# Minibinder mutations against a dihydrofolate reductase family protein

The target was a dihydrofolate reductase family protein from Massilicoli timonensis.

Target sequence: MKQMREVILYVCQSLDGYISDEAEKMDWMYGDDPTLPDLDYDTFIENVDTVLMGKRTYDIICQLSDEWPYAKQHTYVFTHQTNLKQEGITFLAQPIKDVIDALKKQEGKQIWLCGGASLIQQCIEQDLIDAYELFMIPVILGKGIPLFSSCPLKRLKLRTCQAKNGIVRLSYRRHSYDAA

Starting binder: GFRELVRLGKKDPKKAKKKIIKILEQADGVDFWQLMQQLRSLARKRRKKAEDAGDDDAVKDVEKVTKKLVYLIFDAARTVDERKLKKDNGDNN

Co-folded model of the target and the binder:
């Protein structure tokens, strides 16, 4: 089997496995205090050449950014508004699985599944994630929107873990990626 | 964008918070996490620029401003979260 590009998930979750509560609260996403610990984001982003996102995520980034932050990467925005044009960004309505399959036939760096939650959940449901960069926030939400649901049992291999400011970064990847 | 929010946060923190609230009302939790990572990346680039210039006071200023902006963003997130909780718990009851 040829070496394939990895689709990477890069998200936080509560200790009990939720990406948000049912109201999508956000003020829980910090460790020992509300700071921004350096958990190696720069190394992660330098190994990415492709970013996948939904339209709402794109719109939010545009509202907060003076310049498109992923100019060194190519971005795919999944939307029915396929007439939009912007350098370095493809707006498309194709199923994300078909786009990922095509990208994996090319040589390149890693593919970042940026968000939002709905797009990530679709990819998890379709078993499209190869690497999991999970940030465990020291909070128990008790209920909410789980990161993992309605997906088959999958074994993963731990690559690394590190802890800073009460947050644990767990790096897992798909277990059996051997050439057949 | 973030540069505008930094300037506004220094000049008029209440207006900066209102602008952040409006944006966060549209965001899900994954969006919020990714935005905080972008803020960290921006802050580190600004810190490095100050370090390369040899300006120790500017380095300390970047750290102070970044910390205040992070607290403002979480304060805004708490406001958004409180509004969501009131709706979920039946504000009409």
């Amino acid at each position: 089997m040829k070496q394939m590009r990895e689709v990477i998930l890069y998200v936080c979750q509560s200790l009990d496995g939720y990406i948000s509560d049912e109201a999508e609260k956000m003020d829980w996403m910090y460790g020992d205090d509300p700071t921004l610990p350096d958990l190696d984001y720069d190394t992660f982003i330098e190994n990415v050449d492709t970013v996948l996102m939904g339209k709402r995520t794109y719109d939010i980034i545009c509202q907060l950014s003076d310049e498109w932050p992923y100019a060194k990467q190519h971005t795919y925005v999944f939307t029915h508004q396929t007439n939009l044009k912007q350098e370095g960004i493809t707006f498309l309505a194709q199923p994300i699985k078909d786009v990922i399959d095509a990208l994996k036939k090319q040589e390149g760096k890693q593919i970042w599944l940026c968000g939002g939650a709905s797009l990530i959940q679709q990819c998890i449901e379709q078993d499209l994630i190869d690497a999991y960069e999970l940030f465990m926030i020291p909070v128990i939400l008790g209920k909410g929107i789980p990161l993992f649901s309605s997906c088959p049992l999958k074994r993963l291999k731990l690559r690394t873990c590190q802890a800073k400011n009460g947050i644990v970064r767990l790096s897992y990847r798909r277990h059996s990626y051997d050439a057949a | 964008g973030f540069r505008e929010l930094v300037r506004l946060g220094k000049k008029d923190p209440k207006k900066a918070k209102k602008k952040i609230i409006k944006i966060l009302e549209q965001a899900d939790g994954v969006d919020f996490w990714q935005l905080m990572q972008q803020l960290r990346s921006l802050a580190r680039k600004r810190r490095k620029k100050a370090e390369d210039a040899g300006d120790d006071d500017a380095v300390k200023d970047v750290e102070k401003v970044t910390k205040k902006l992070v607290y403002l963003i979480f304060d805004a997130a708490r406001t958004v979260d409180e509004r969501k909780l009131k709706k979920d718990n039946g504000d009409n009851n």

All structures and outcomes here came from a model's predictions, and nothing was measured in the lab.

## The start of helix 3 and the binder's tail

The first round, D31H/V70M, was predicted to impair binding, so the starting binder remained the working design. On helix 3, histidine kept the aspartate's hydrogen bond to target T57 but removed a negative charge near target R56. On helix 4, methionine met target T35 instead of L36. Binder R3 also lost its salt bridge to target D66. Neither mutation could be blamed alone.

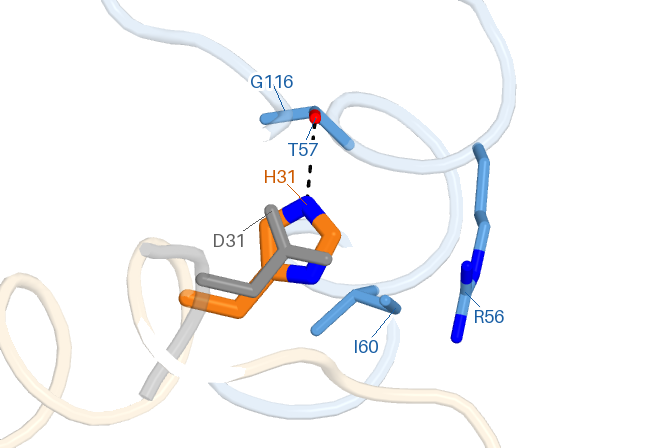
D31H beside target R56, T57 and I60, with the old side chain gray, the new one orange and target residues blue. Only one of the repeated predictions is pictured each time, with dashes for its possible hydrogen bonds; the text follows the consensus of the predictions, so the two can differ.

G29P, at the start of helix 3, made the design more likely to bind, by the model, and was kept. Glycine had only grazed target I19, M26 and M29, whereas proline rested against S20, E24 and M29. Proline often suits a helix's first turn, so it may have stiffened the backbone while adding contact surface.

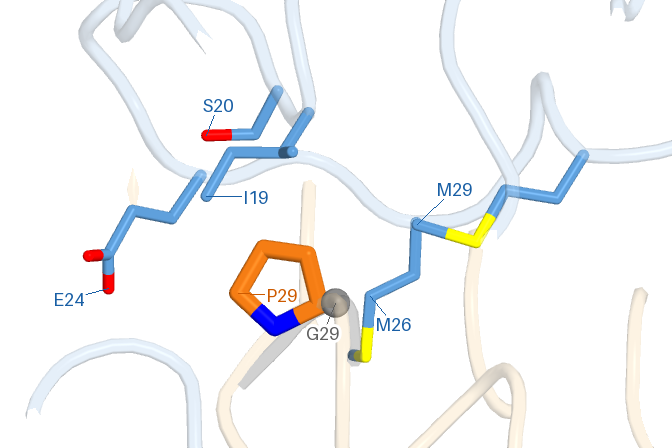
G29P with target I19, S20, E24, M26 and M29.

D88F, near the binder's tail on helix 4, was predicted to improve binding and joined the working design. The aspartate had brushed target A23, and phenylalanine found no consistent partner in this round, so direct contacts did not explain the gain. Removing a negative charge near the target's E22 and E24 may have helped.

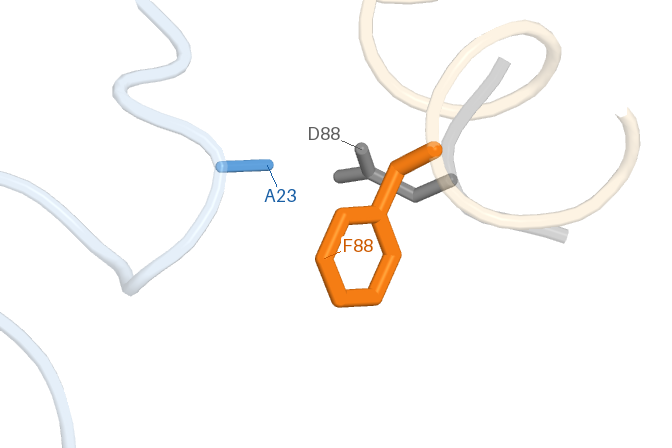
D88F near target A23.

## The middle of helix 3

With W33M/D81E, the design was predicted to bind worse, and both mutations were dropped. The tryptophan on helix 3 had lain against target strand residues V11, C12, F135 and I137. Methionine held V11 and C12 but traded the others for I19 and M29. On helix 4, the longer glutamate kept a hydrogen bond to the backbone of target M26 and lost the one to D27. Either the missing aromatic surface or the altered reach could have mattered.

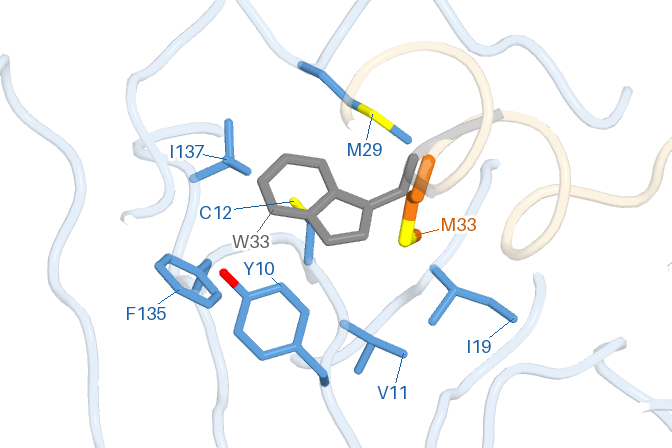
W33M among target V11, C12, I19, M29, F135 and I137.

Q38L, further along helix 3, was predicted to bind better and was carried forward. Both side chains touched target P69, so no new partner accounted for the difference. Leucine plausibly suited that nonpolar ring better than glutamine, whose amide is costly to bury without a hydrogen bond.

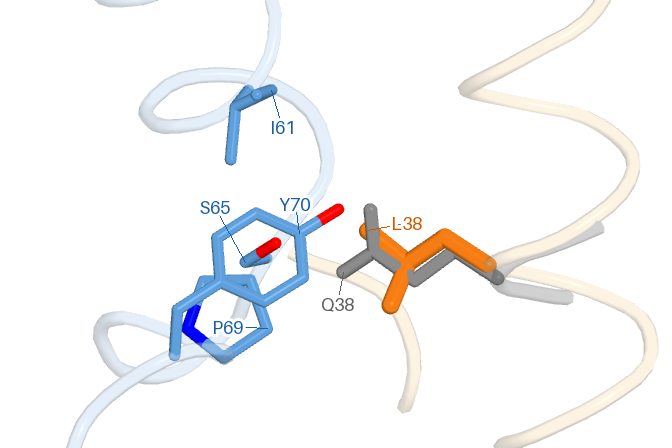
Q38L with target I61, S65, P69 and Y70.

## Helix 4 along the target's long loop

F74Y left predicted binding about the same and was not adopted. Phenylalanine had covered target D27, M29, Y30 and P34. Tyrosine stayed against Y30 and P34, gave up D27 and hydrogen-bonded to the backbone of M29, apparently an even trade.

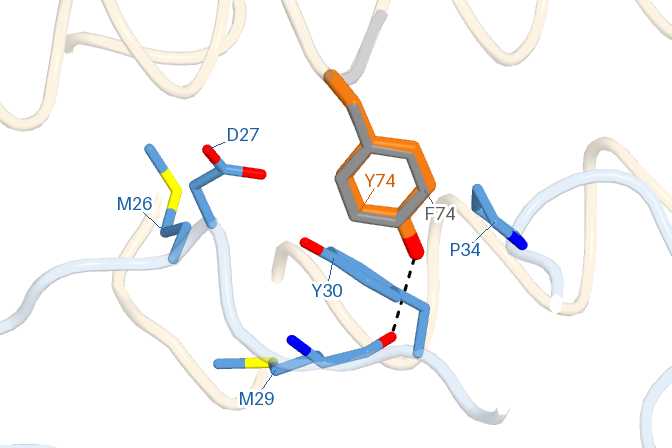
F74Y against target D27, M29, Y30 and P34.

By the model, K67Q made binding neither more nor less likely, so lysine stayed. Both residues leaned on target T35, suggesting that this contact did not need a positive charge.

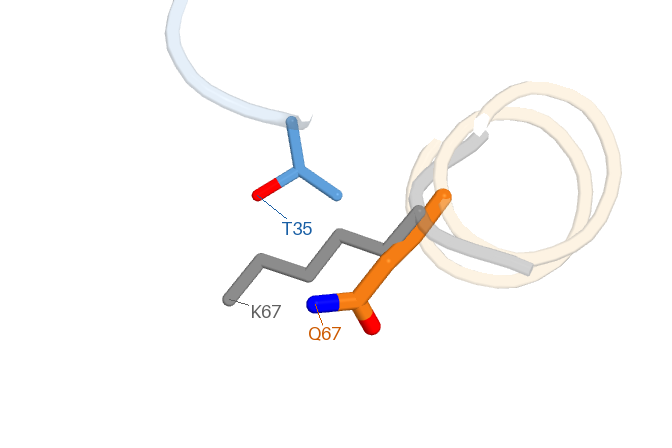
K67Q next to target T35.

K84W was predicted to impair binding severely and was discarded. Lysine had hydrogen-bonded to the backbone of target E24, while tryptophan only skimmed target I145. Binder L24, P29 and V30 also lost contact with target M26, E24 and G116, respectively. The bulky ring seemed both to remove a polar anchor and to shift how the binder sat.

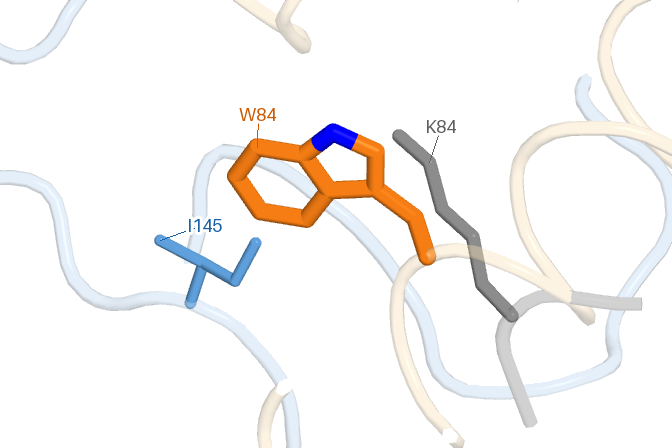
K84W near target I145, with the old binder laid onto the new pose.

The next round, L39F/L85V, gave a variant predicted to bind better, which became the working design. On helix 3, phenylalanine lightly touched target L64, where leucine had lacked a regular partner. On helix 4, valine settled against target K25 in place of leucine's glancing contact with A23. Either could have improved the nonpolar fit, but they were not tested separately.

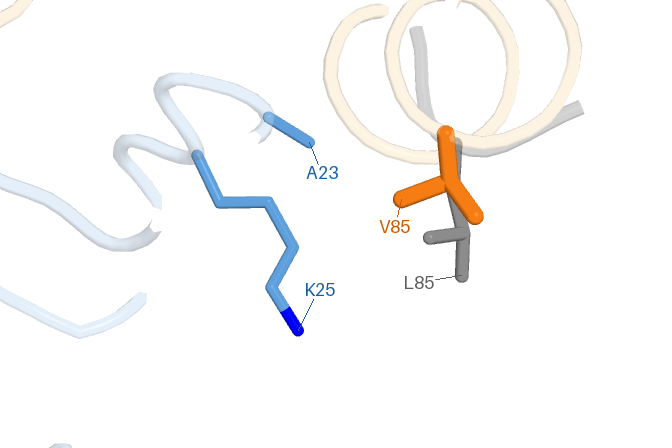
L85V with target A23 and K25.

## The patches around target D66 and T35

R3Y/V70D made the design less likely to bind, by the model, and was set aside. The arginine on helix 1 had held target D66 through a salt bridge and a backbone hydrogen bond, and tyrosine kept neither. On helix 4, aspartate lay against target T35 and L36 rather than P34 and T35, putting a charge beside a nonpolar side chain. Either change could have been costly.

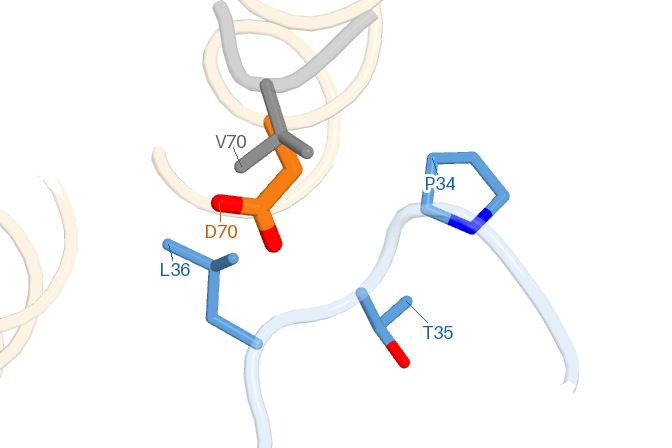
V70D beside target P34, T35 and L36.

R3N had little effect on predicted binding, and arginine was retained. Asparagine gave up the salt bridge to target D66 but hydrogen-bonded to it through both backbone and side chain. A neutral polar partner therefore seemed sufficient, although a salt bridge gained between binder R78 and target D27 may have compensated.

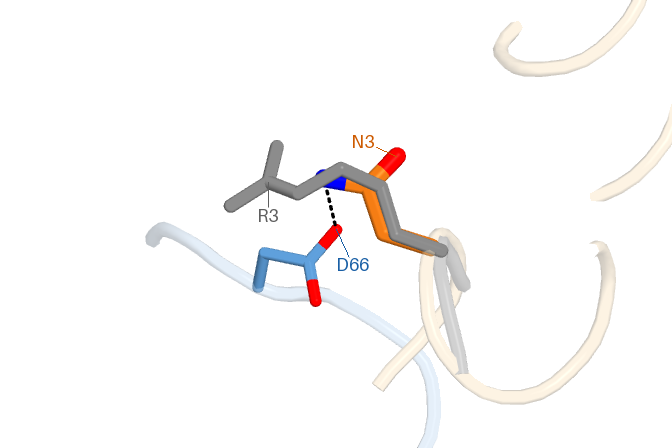
R3N next to target D66.

Back on helix 3, L38Y was predicted to bind worse, so leucine remained. In the working design it touched target L64 and P69, while tyrosine reached only P69. Nearby, binder L35 lost target I61, and further away binder D28 lost its salt bridge to target R56. Together with Q38L, this suggested a site suited to a medium-sized nonpolar side chain.

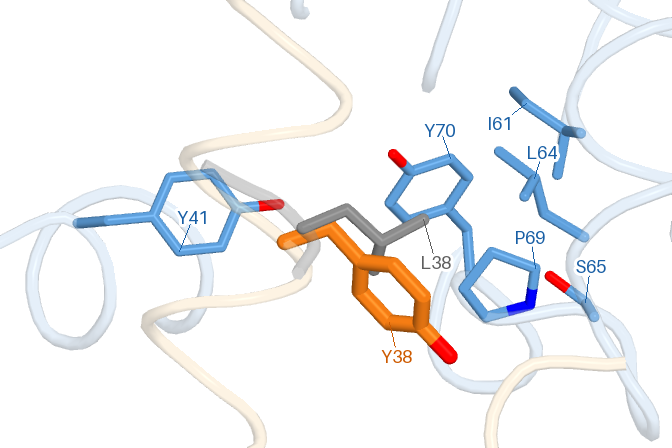
L38Y among target Y41, I61, L64, P69 and Y70.

With V70T on helix 4, the design was about as likely to bind as before, by the model, and valine stayed. Threonine has a similar branched shape and met the same target residues, P34 and T35. Its hydroxyl appeared to be tolerated without adding anything.

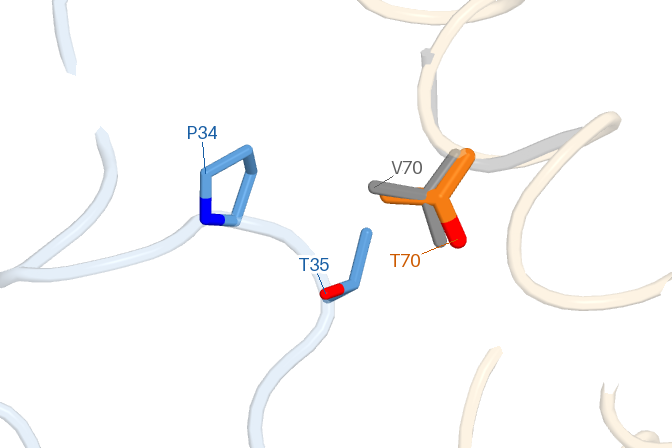
V70T beside target P34 and T35.

## Around target R56 and D27

D31P/K67S was predicted to bind far worse and was not kept. The aspartate on helix 3 had formed a salt bridge with target R56, hydrogen-bonded to T57 and touched I60. Proline exchanged all of this for contact with target G116, and binder D28 lost its bonds to target R56 and A117. Serine on helix 4 still met target T35. Since position 67 had also tolerated glutamine, proline was the likelier cause, though it was never tested alone.

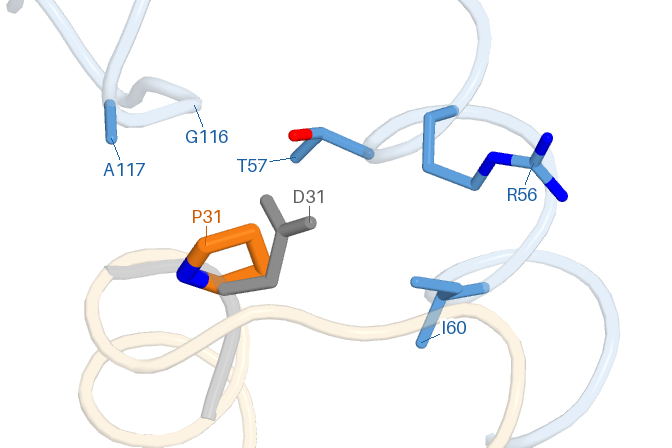
D31P with target R56, T57, I60, G116 and A117.

A77Y, on helix 4, made binding much less likely, by the model, and alanine was retained. Alanine had sat against target D27, whereas tyrosine met M26. Distant contacts went too, including binder P29 with target E24 and binder L35 with target I61. The ring probably could not fit this close to the loop without displacing the binder.

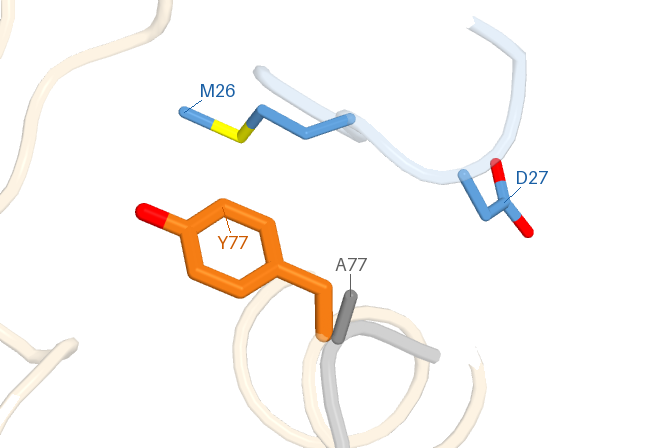
A77Y beside target M26 and D27.

## The whole interface

The best design overall carried G29P/Q38L/L39F/L85V/D88F. It was predicted to bind far better than the starting binder, with a confidently modelled interface.

Final binder: GFRELVRLGKKDPKKAKKKIIKILEQADPVDFWQLMQLFRSLARKRRKKAEDAGDDDAVKDVEKVTKKLVYLIFDAARTVDERKVKKFNGDNN

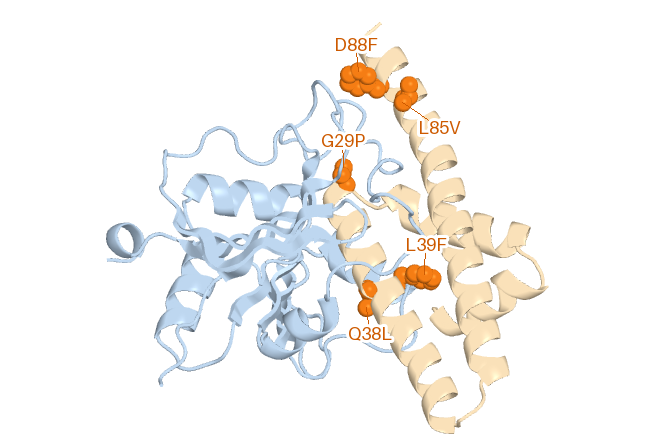
The final complex, with the target pale blue, the binder pale orange and side chains that differ from the start as orange spheres.

On binder helix 3, the predictions favored proline at 29 against target S20 and E24, and leucine at 38 against target L64 and P69. Paired mutations suggested, less firmly, keeping an aspartate at 31 for target R56 and T57 and a large aromatic at 33 for the target's strands. Binder Q34 hydrogen-bonded to the strand backbone, and binder R40 and R44 paired with target D38 and D42, but these positions were never varied.

On helix 4, the predictions favored an aromatic ring at 74, a small residue at 77 and lysine at 84, probably alongside aspartate at 81, for hydrogen bonds to the target loop's backbone. They also preferred phenylalanine over aspartate at 88, and F39 with V85 as a pair. Binder positions 3, 67 and 70 tolerated the neutral polar replacements tested singly. The changes to avoid, by the model, were bulky rings at 38 and especially at 77 and 84, and probably any loss of the aspartate at 31.